Student: The target is a DUF4442 domain-containing protein from Cyanophyceae.

Target sequence: MMDITKVPFVKYTGIQYGTSGVLELEAREHLENHMGAVHASAQFALAETASGAHLQTLFPELVGKVIPLLRDAAIKFKAPATTSISAHVSAAEDSVASFQKQFQRKGRSSIEVTVDLIDSNNSVTCSCLFKWFIQRIESE

Starting minibinder sequence: GELTDSELAAALASFLSPDATVSLGKDDGDDVVTIIFPVDVGDRRFYVRVQFPWTPEYREEFRRLLS

Predicted starting complex, target first:
């Protein structure tokens, strides 16, 4: 899993873990509208990082035993992030069950993770879908 | 002059990635711009689909970004 927080561009955006362990992006007081694309890149980085981290929460027994590969990402920006935002991650129960069944059988499977970025006014600024392919590390 | 809507969309896509493609369209009745670009992570490539509202407010913000 790539640590997006080490990319220089992302580092300047201020993505960090909050006290609850949820990835957060705090609004910087000087971020103005002429930096809208930078703000969007920071939102994407936060969401992608949160989706990858959620895989470890869903499948703690696979940590260190698999290669997770991002296969597809869809990001719908809905509103400017004018306050700090937090990443709220989920995967459908039937998607988790389907992943586990196929992974047990084949050593590889895909799972879709949904991330909503929510501002301090409880409004969704961005809705994201990430499709992860997870494959067992071969002992070759 | 100022960039047309199509020129603005193309400029935004190129700003995000030189290999991006862009389309203007609708999502559930709302005007949107959709940009698809590749991302290389190590020896792997995947594609990102990004959608923004294509409202006057977002277009003005993008013009400021690209000017």

Tutor: All structures and outcomes here are computed predictions and may not reflect real binding.

Student: True or false: with arginine 44 to tyrosine, the binder no longer binds as well as the starting design.

Tutor: False; it is predicted to bind better, and this candidate becomes the running best. On the binder's third strand, Arg44 lies against target Leu69. Tyr44 keeps that contact, reaches target Leu70 and hydrogen-bonds to its backbone, although binder Val41 loses touch with target Met2. An aromatic ring with a hydroxyl plausibly suits leucines beside an accessible backbone.

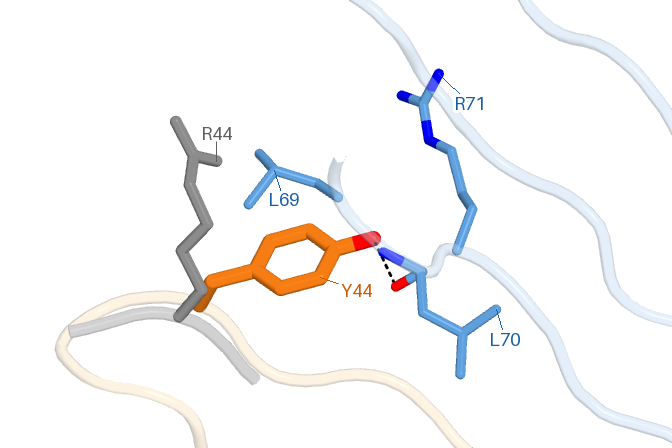
Arginine 44 to tyrosine near target Leu69, Leu70 and Arg71, with the old side chain gray, the new one orange and target residues blue. Dashes in these pictures mark polar contacts in a single prediction; the text counts only contacts that most of the models share.

Student: Would you keep or drop aspartate 27 to phenylalanine?

Tutor: Drop it; predicted binding suffers badly. Asp27, on the binder's first strand, forms a salt bridge with target Lys76. Phenylalanine has no charge to offer, which may be why the candidate finds no reliable placement.

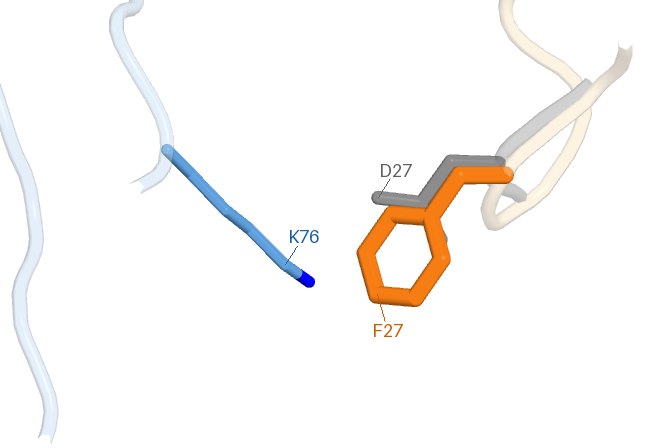
Aspartate 27 to phenylalanine, overlaid on the earlier pose, near target Lys76.

Student: If we introduce phenylalanine 46 to glutamate and glutamate 61 to alanine, should we expect improvement?

Tutor: No, expect a decline. Binder Phe46 rests against target Leu70 and Arg71, while Glu61, on the binder's second helix, touches target Met35. With both replaced, the pose is uncertain. A carboxylate may fit poorly beside a leucine, but this pair alone cannot assign blame.

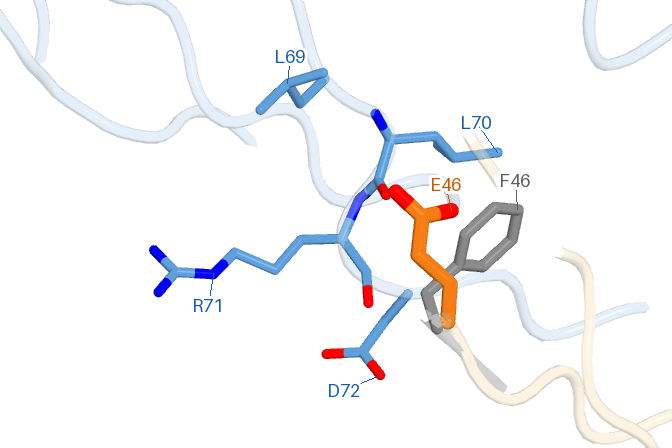
Phenylalanine 46 to glutamate, overlaid on the earlier pose, near target Leu69 through Asp72.

Student: Suppose the running best acquires phenylalanine 52 to leucine. Which way does binding move?

Tutor: Sharply downward, the prediction says. Phe52, on the binder's third strand, nestles against target Ala40 and Phe77. Leucine is hydrophobic too, but smaller and not flat, so it probably fills that space poorly. No dependable complex emerges.

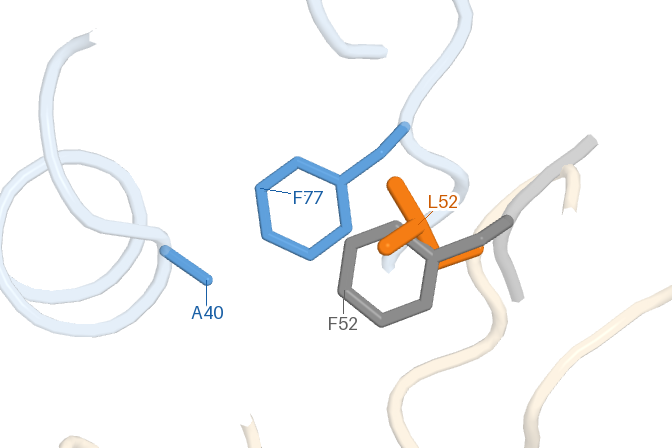
Phenylalanine 52 to leucine near target Ala40 and Phe77.

Student: Does tyrosine 47 to arginine, with glutamine 51 to asparagine, raise, lower or preserve binding?

Tutor: It lowers predicted binding, and the pose becomes doubtful. Binder Tyr47 only grazes target Asp72 and Ala73. Binder Gln51 makes backbone hydrogen bonds with target Ile75 and Phe77 and lies against Lys76. Asparagine is shorter and generally less comfortable in a strand, but either substitution could be responsible.

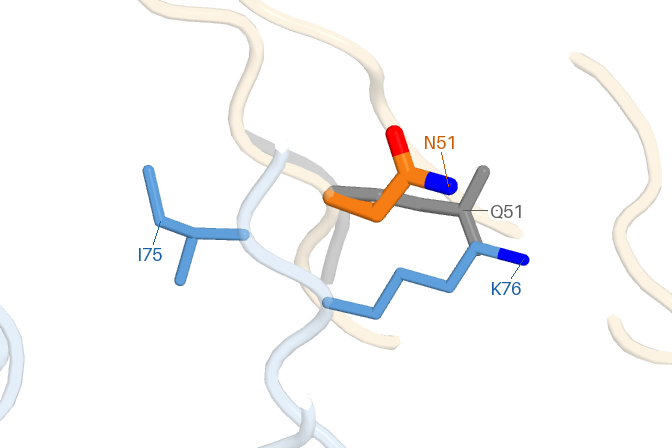
Glutamine 51 to asparagine near target Ile75 and Lys76.

Student: In what direction, if any, would phenylalanine 46 to leucine, with glutamate 61 to alanine, move binding?

Tutor: Upward in the prediction, so both carry forward in the new running best. The pose shifts. Binder Leu46 retains target Leu70 and Arg71 and adds Asp72, while Ala61 has no consistent partner. Binder Tyr44 stops leaning on target Leu70, and binder Val48 eases away from target Phe44 and Ala73.

The earlier candidate with Glu46 also had Ala61, so leucine is favored over glutamate at 46, perhaps because it is nonpolar. Which substitution drives the gain over the previous running best is unresolved.

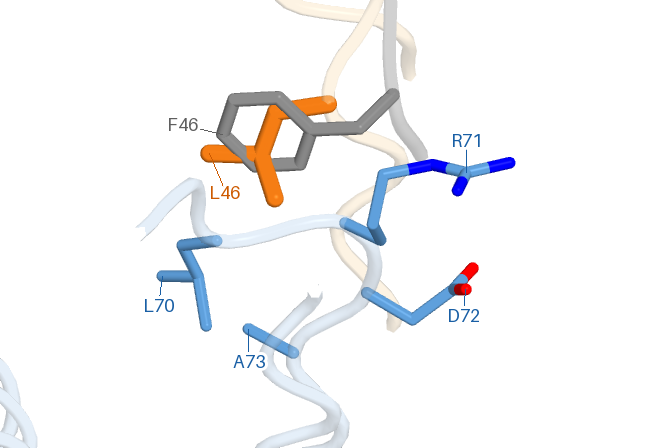
Phenylalanine 46 to leucine, with the old binder overlaid on the new pose, near target Leu70 through Ala73.

Student: True or false: with valine 48 to lysine and tyrosine 58 to histidine, the binder no longer binds as well as the running best.

Tutor: True; it is expected to bind far less well, with no trustworthy pose. Binder Val48 lightly touches target Ala73 and Ile75, and Tyr58, on the second helix, brushes target Lys78, Ala79 and Pro80. Lysine may put a charge in nonpolar surroundings, though the histidine could matter too.

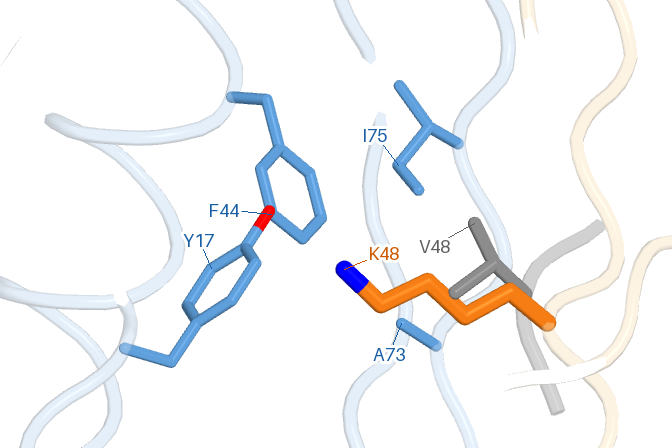
Valine 48 to lysine, overlaid on the earlier pose, near target Tyr17, Phe44, Ala73 and Ile75.

Student: Is phenylalanine 52 to tyrosine one to keep or drop?

Tutor: Drop it; modelled binding falls steeply and the binder's position is unclear. Its Phe52 sits against target Phe77, and tyrosine adds only a hydroxyl. Together with the leucine result, this suggests a snug, nonpolar site that tolerates neither a smaller side chain nor a polar tip.

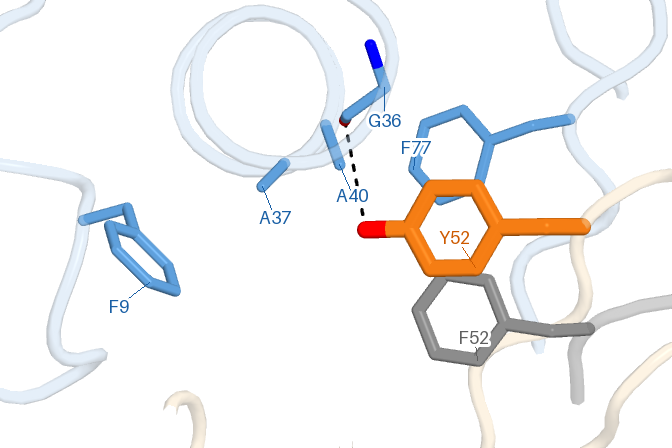
Phenylalanine 52 to tyrosine near target Phe9, Gly36, Ala37, Ala40 and Phe77.

Student: Should we expect arginine 49 to lysine to improve the binder?

Tutor: No, a decline is predicted. Both residues make backbone hydrogen bonds from the binder's third strand to target Ala73 and Ile75, and both touch Ala74. The charge is unchanged too, and the contacts don't explain the loss.

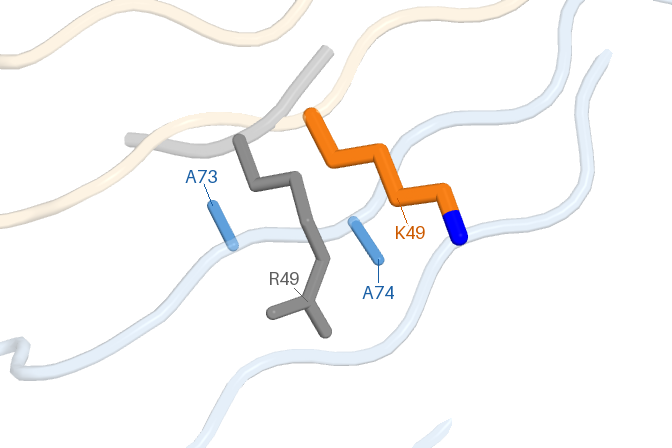
Arginine 49 to lysine near target Ala73 and Ala74.

Student: If the running best acquires tyrosine 58 to leucine and leucine 65 to isoleucine, where does binding go?

Tutor: Far downward, most likely, and the computed pose is unreliable. Both lie on the binder's second helix, where Tyr58 skims target Lys78 through Pro80 and Leu65 has no lasting target contact. Such light contacts explain little. Losing the ring or adding a beta-branched residue might unsettle the helix.

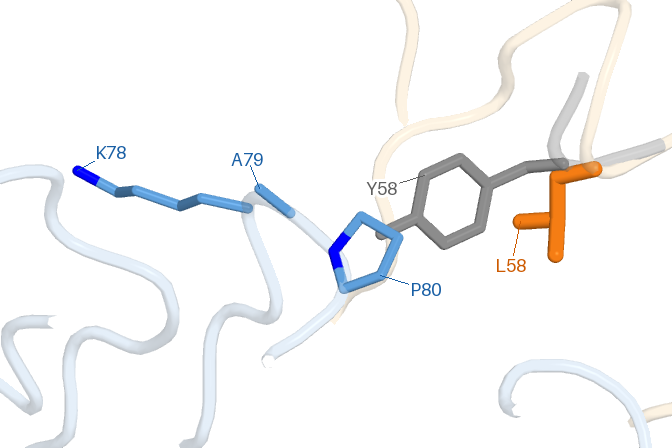
Tyrosine 58 to leucine, overlaid on the earlier pose, near target Lys78, Ala79 and Pro80.

Student: Does proline 18 to lysine, with aspartate 27 to proline, raise, lower or preserve binding?

Tutor: It greatly lowers expected binding, leaving no credible placement. Pro18 sits in a binder loop with no regular target partner. Proline at 27 removes the salt bridge to target Lys76 and could disrupt the binder's first strand. That fits the phenylalanine result at 27, although Lys18 may contribute.

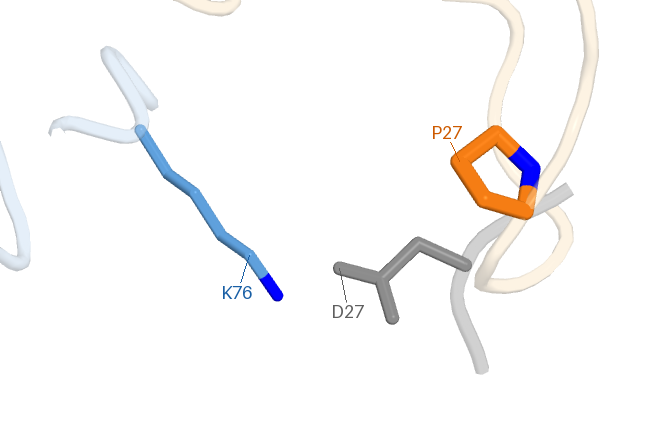
Aspartate 27 to proline near target Lys76.

Student: Which way, if any, would tyrosine 44 to leucine, with tyrosine 58 to aspartate, move binding?

Tutor: Steeply downward in the prediction, with no clear docking arrangement. The binder gives up one ring against target Leu69 and another near target Pro80. Either loss might matter, and aspartate is also poorly suited to the middle of a helix.

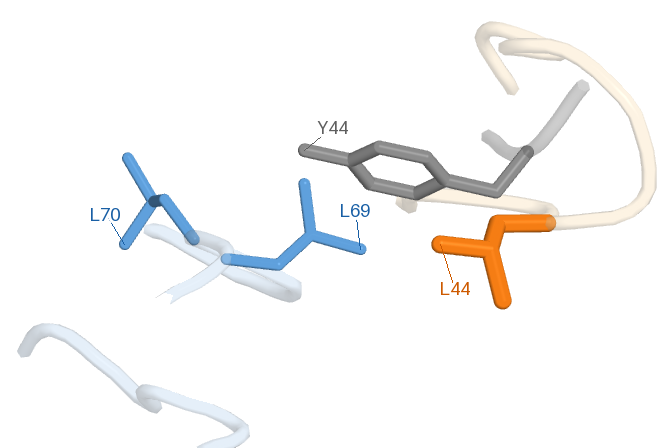
Tyrosine 44 to leucine near target Leu69 and Leu70.

Student: True or false: with phenylalanine 15 to arginine, the binder no longer binds as well as the running best.

Tutor: False; it is predicted to bind about as well, and the running best stays unchanged. Neither residue, on the binder's first helix, makes sustained contact with the target, which probably explains why such a big chemical change matters so little.

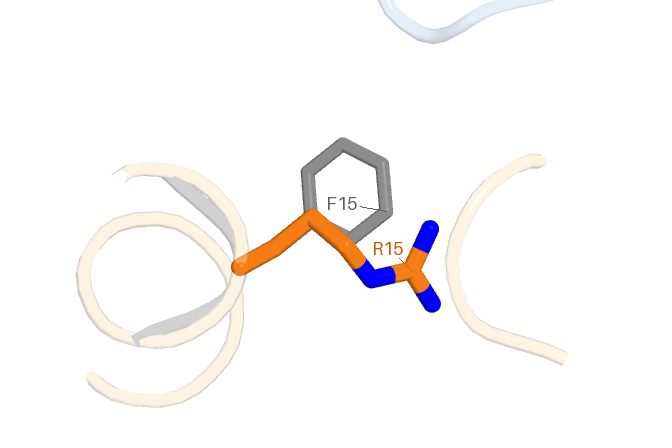
Phenylalanine 15 to arginine, with the old binder overlaid on the new pose and no target residue close enough to draw.

Student: Would you keep or drop valine 48 to phenylalanine with phenylalanine 52 to leucine?

Tutor: Drop it; computed binding suffers severely, and the pose cannot be trusted. The binder loses its ring against target Phe77 and gains one at a position near target Ala73 and Ile75. Leu52 alone was already very costly, so we learn only that Phe48 doesn't rescue it.

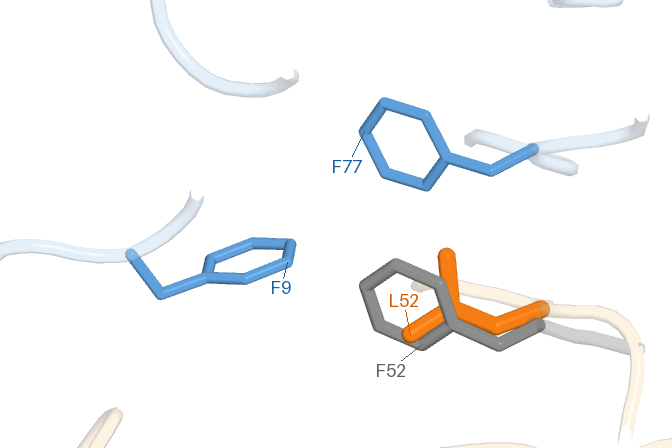
Phenylalanine 52 to leucine, overlaid on the earlier pose, near target Phe9 and Phe77.

Student: If we introduce tyrosine 47 to lysine and tyrosine 58 to arginine, should we expect improvement?

Tutor: No, expect a large decline and an ill-defined complex. In the running best, binder Tyr47 makes backbone hydrogen bonds with target Arg71 and Ala73, which lysine could in principle keep. The new positive charges might be repelled by target Arg71 and Lys78. Every candidate replacing Tyr58 has fared much worse, but always with a second substitution.

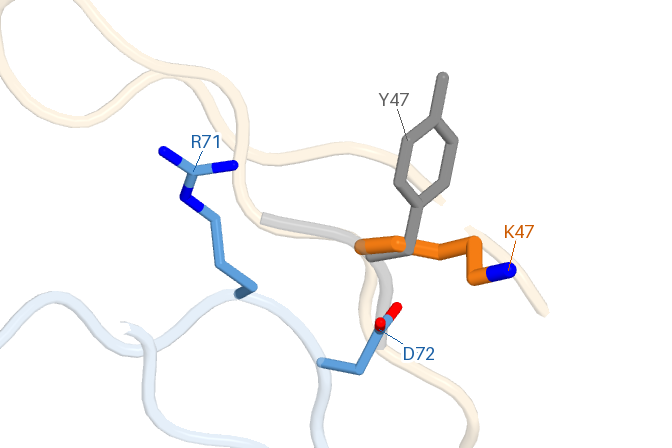
Tyrosine 47 to lysine near target Arg71 and Asp72.

Student: Imagine the running best with proline 53 to aspartate. Which direction does binding take?

Tutor: A long way down, by the prediction. Pro53, on the binder's third strand, lies against target Phe77 and Lys78, and with aspartate no convincing pose appears. A possible attraction to the lysine apparently cannot replace proline's rigid, nonpolar ring.

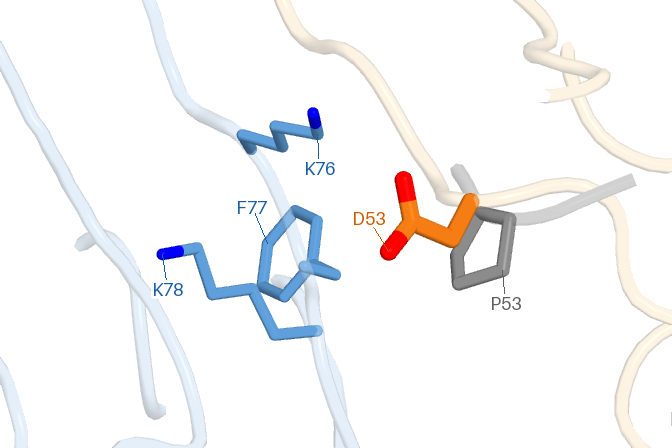
Proline 53 to aspartate near target Lys76, Phe77 and Lys78.

Student: Does tyrosine 47 to asparagine, with arginine 64 to glutamine, raise, lower or preserve binding?

Tutor: It raises predicted binding greatly, and this candidate becomes the running best. Binder Asn47 keeps the backbone hydrogen bonds to target Arg71 and Ala73. On the second helix, Arg64 had no stable partner in the previous running best, whereas Gln64 touches target His34 and hydrogen-bonds to it. That new contact is a plausible cause, but neither substitution appears alone, so the credit cannot be divided.

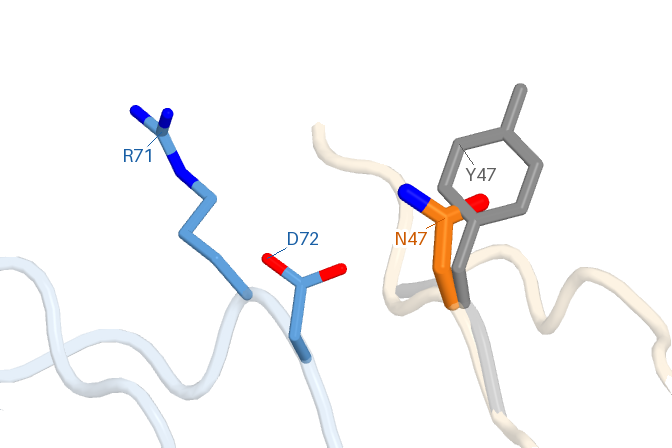
Tyrosine 47 to asparagine near target Arg71 and Asp72.

Student: Which design is best overall?

Tutor: That one, carrying Tyr44, Leu46, Asn47, Ala61 and Gln64. It is predicted to bind far better than the starting design, with a confidently modelled interface.

Final sequence: GELTDSELAAALASFLSPDATVSLGKDDGDDVVTIIFPVDVGDYRLNVRVQFPWTPEYREAFRQLLS

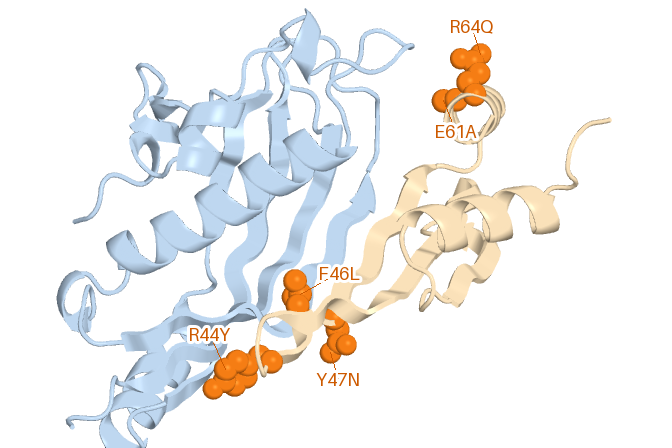
The final complex, with the target pale blue, the binder pale orange and side chains that differ from the start as orange spheres.

Student: What does this target want from a binder?

Tutor: The predictions favor a strand that pairs with the target's own, using the backbone of binder Asn47, Arg49 and Gln51 to hydrogen-bond with target Arg71, Ala73, Ile75 and Phe77. Side chains still matter there, since arginine outperforms lysine at 49.

Along that strand, they favor tyrosine at 44 against target Leu69, leucine at 46 beside target Leu70 through Asp72, phenylalanine at 52 against target Ala40 and Phe77, and proline at 53 against target Phe77 and Lys78. Binder Val50 adds nonpolar contact with target Ile75 and Phe77, while Asp27 supplies a negative charge for target Lys76. On the second helix, the best design sets Tyr58 against target Pro80, a small Ala61 against Met35 and a hydrogen-bonding Gln64 at His34.

The predictions argue against losing the salt bridge at 27, putting leucine or tyrosine at 52, and placing an acidic residue at 46 or 53. Replacing Tyr58 or adding positive charge at 47 or 48 also looks risky, though that evidence comes only from paired substitutions.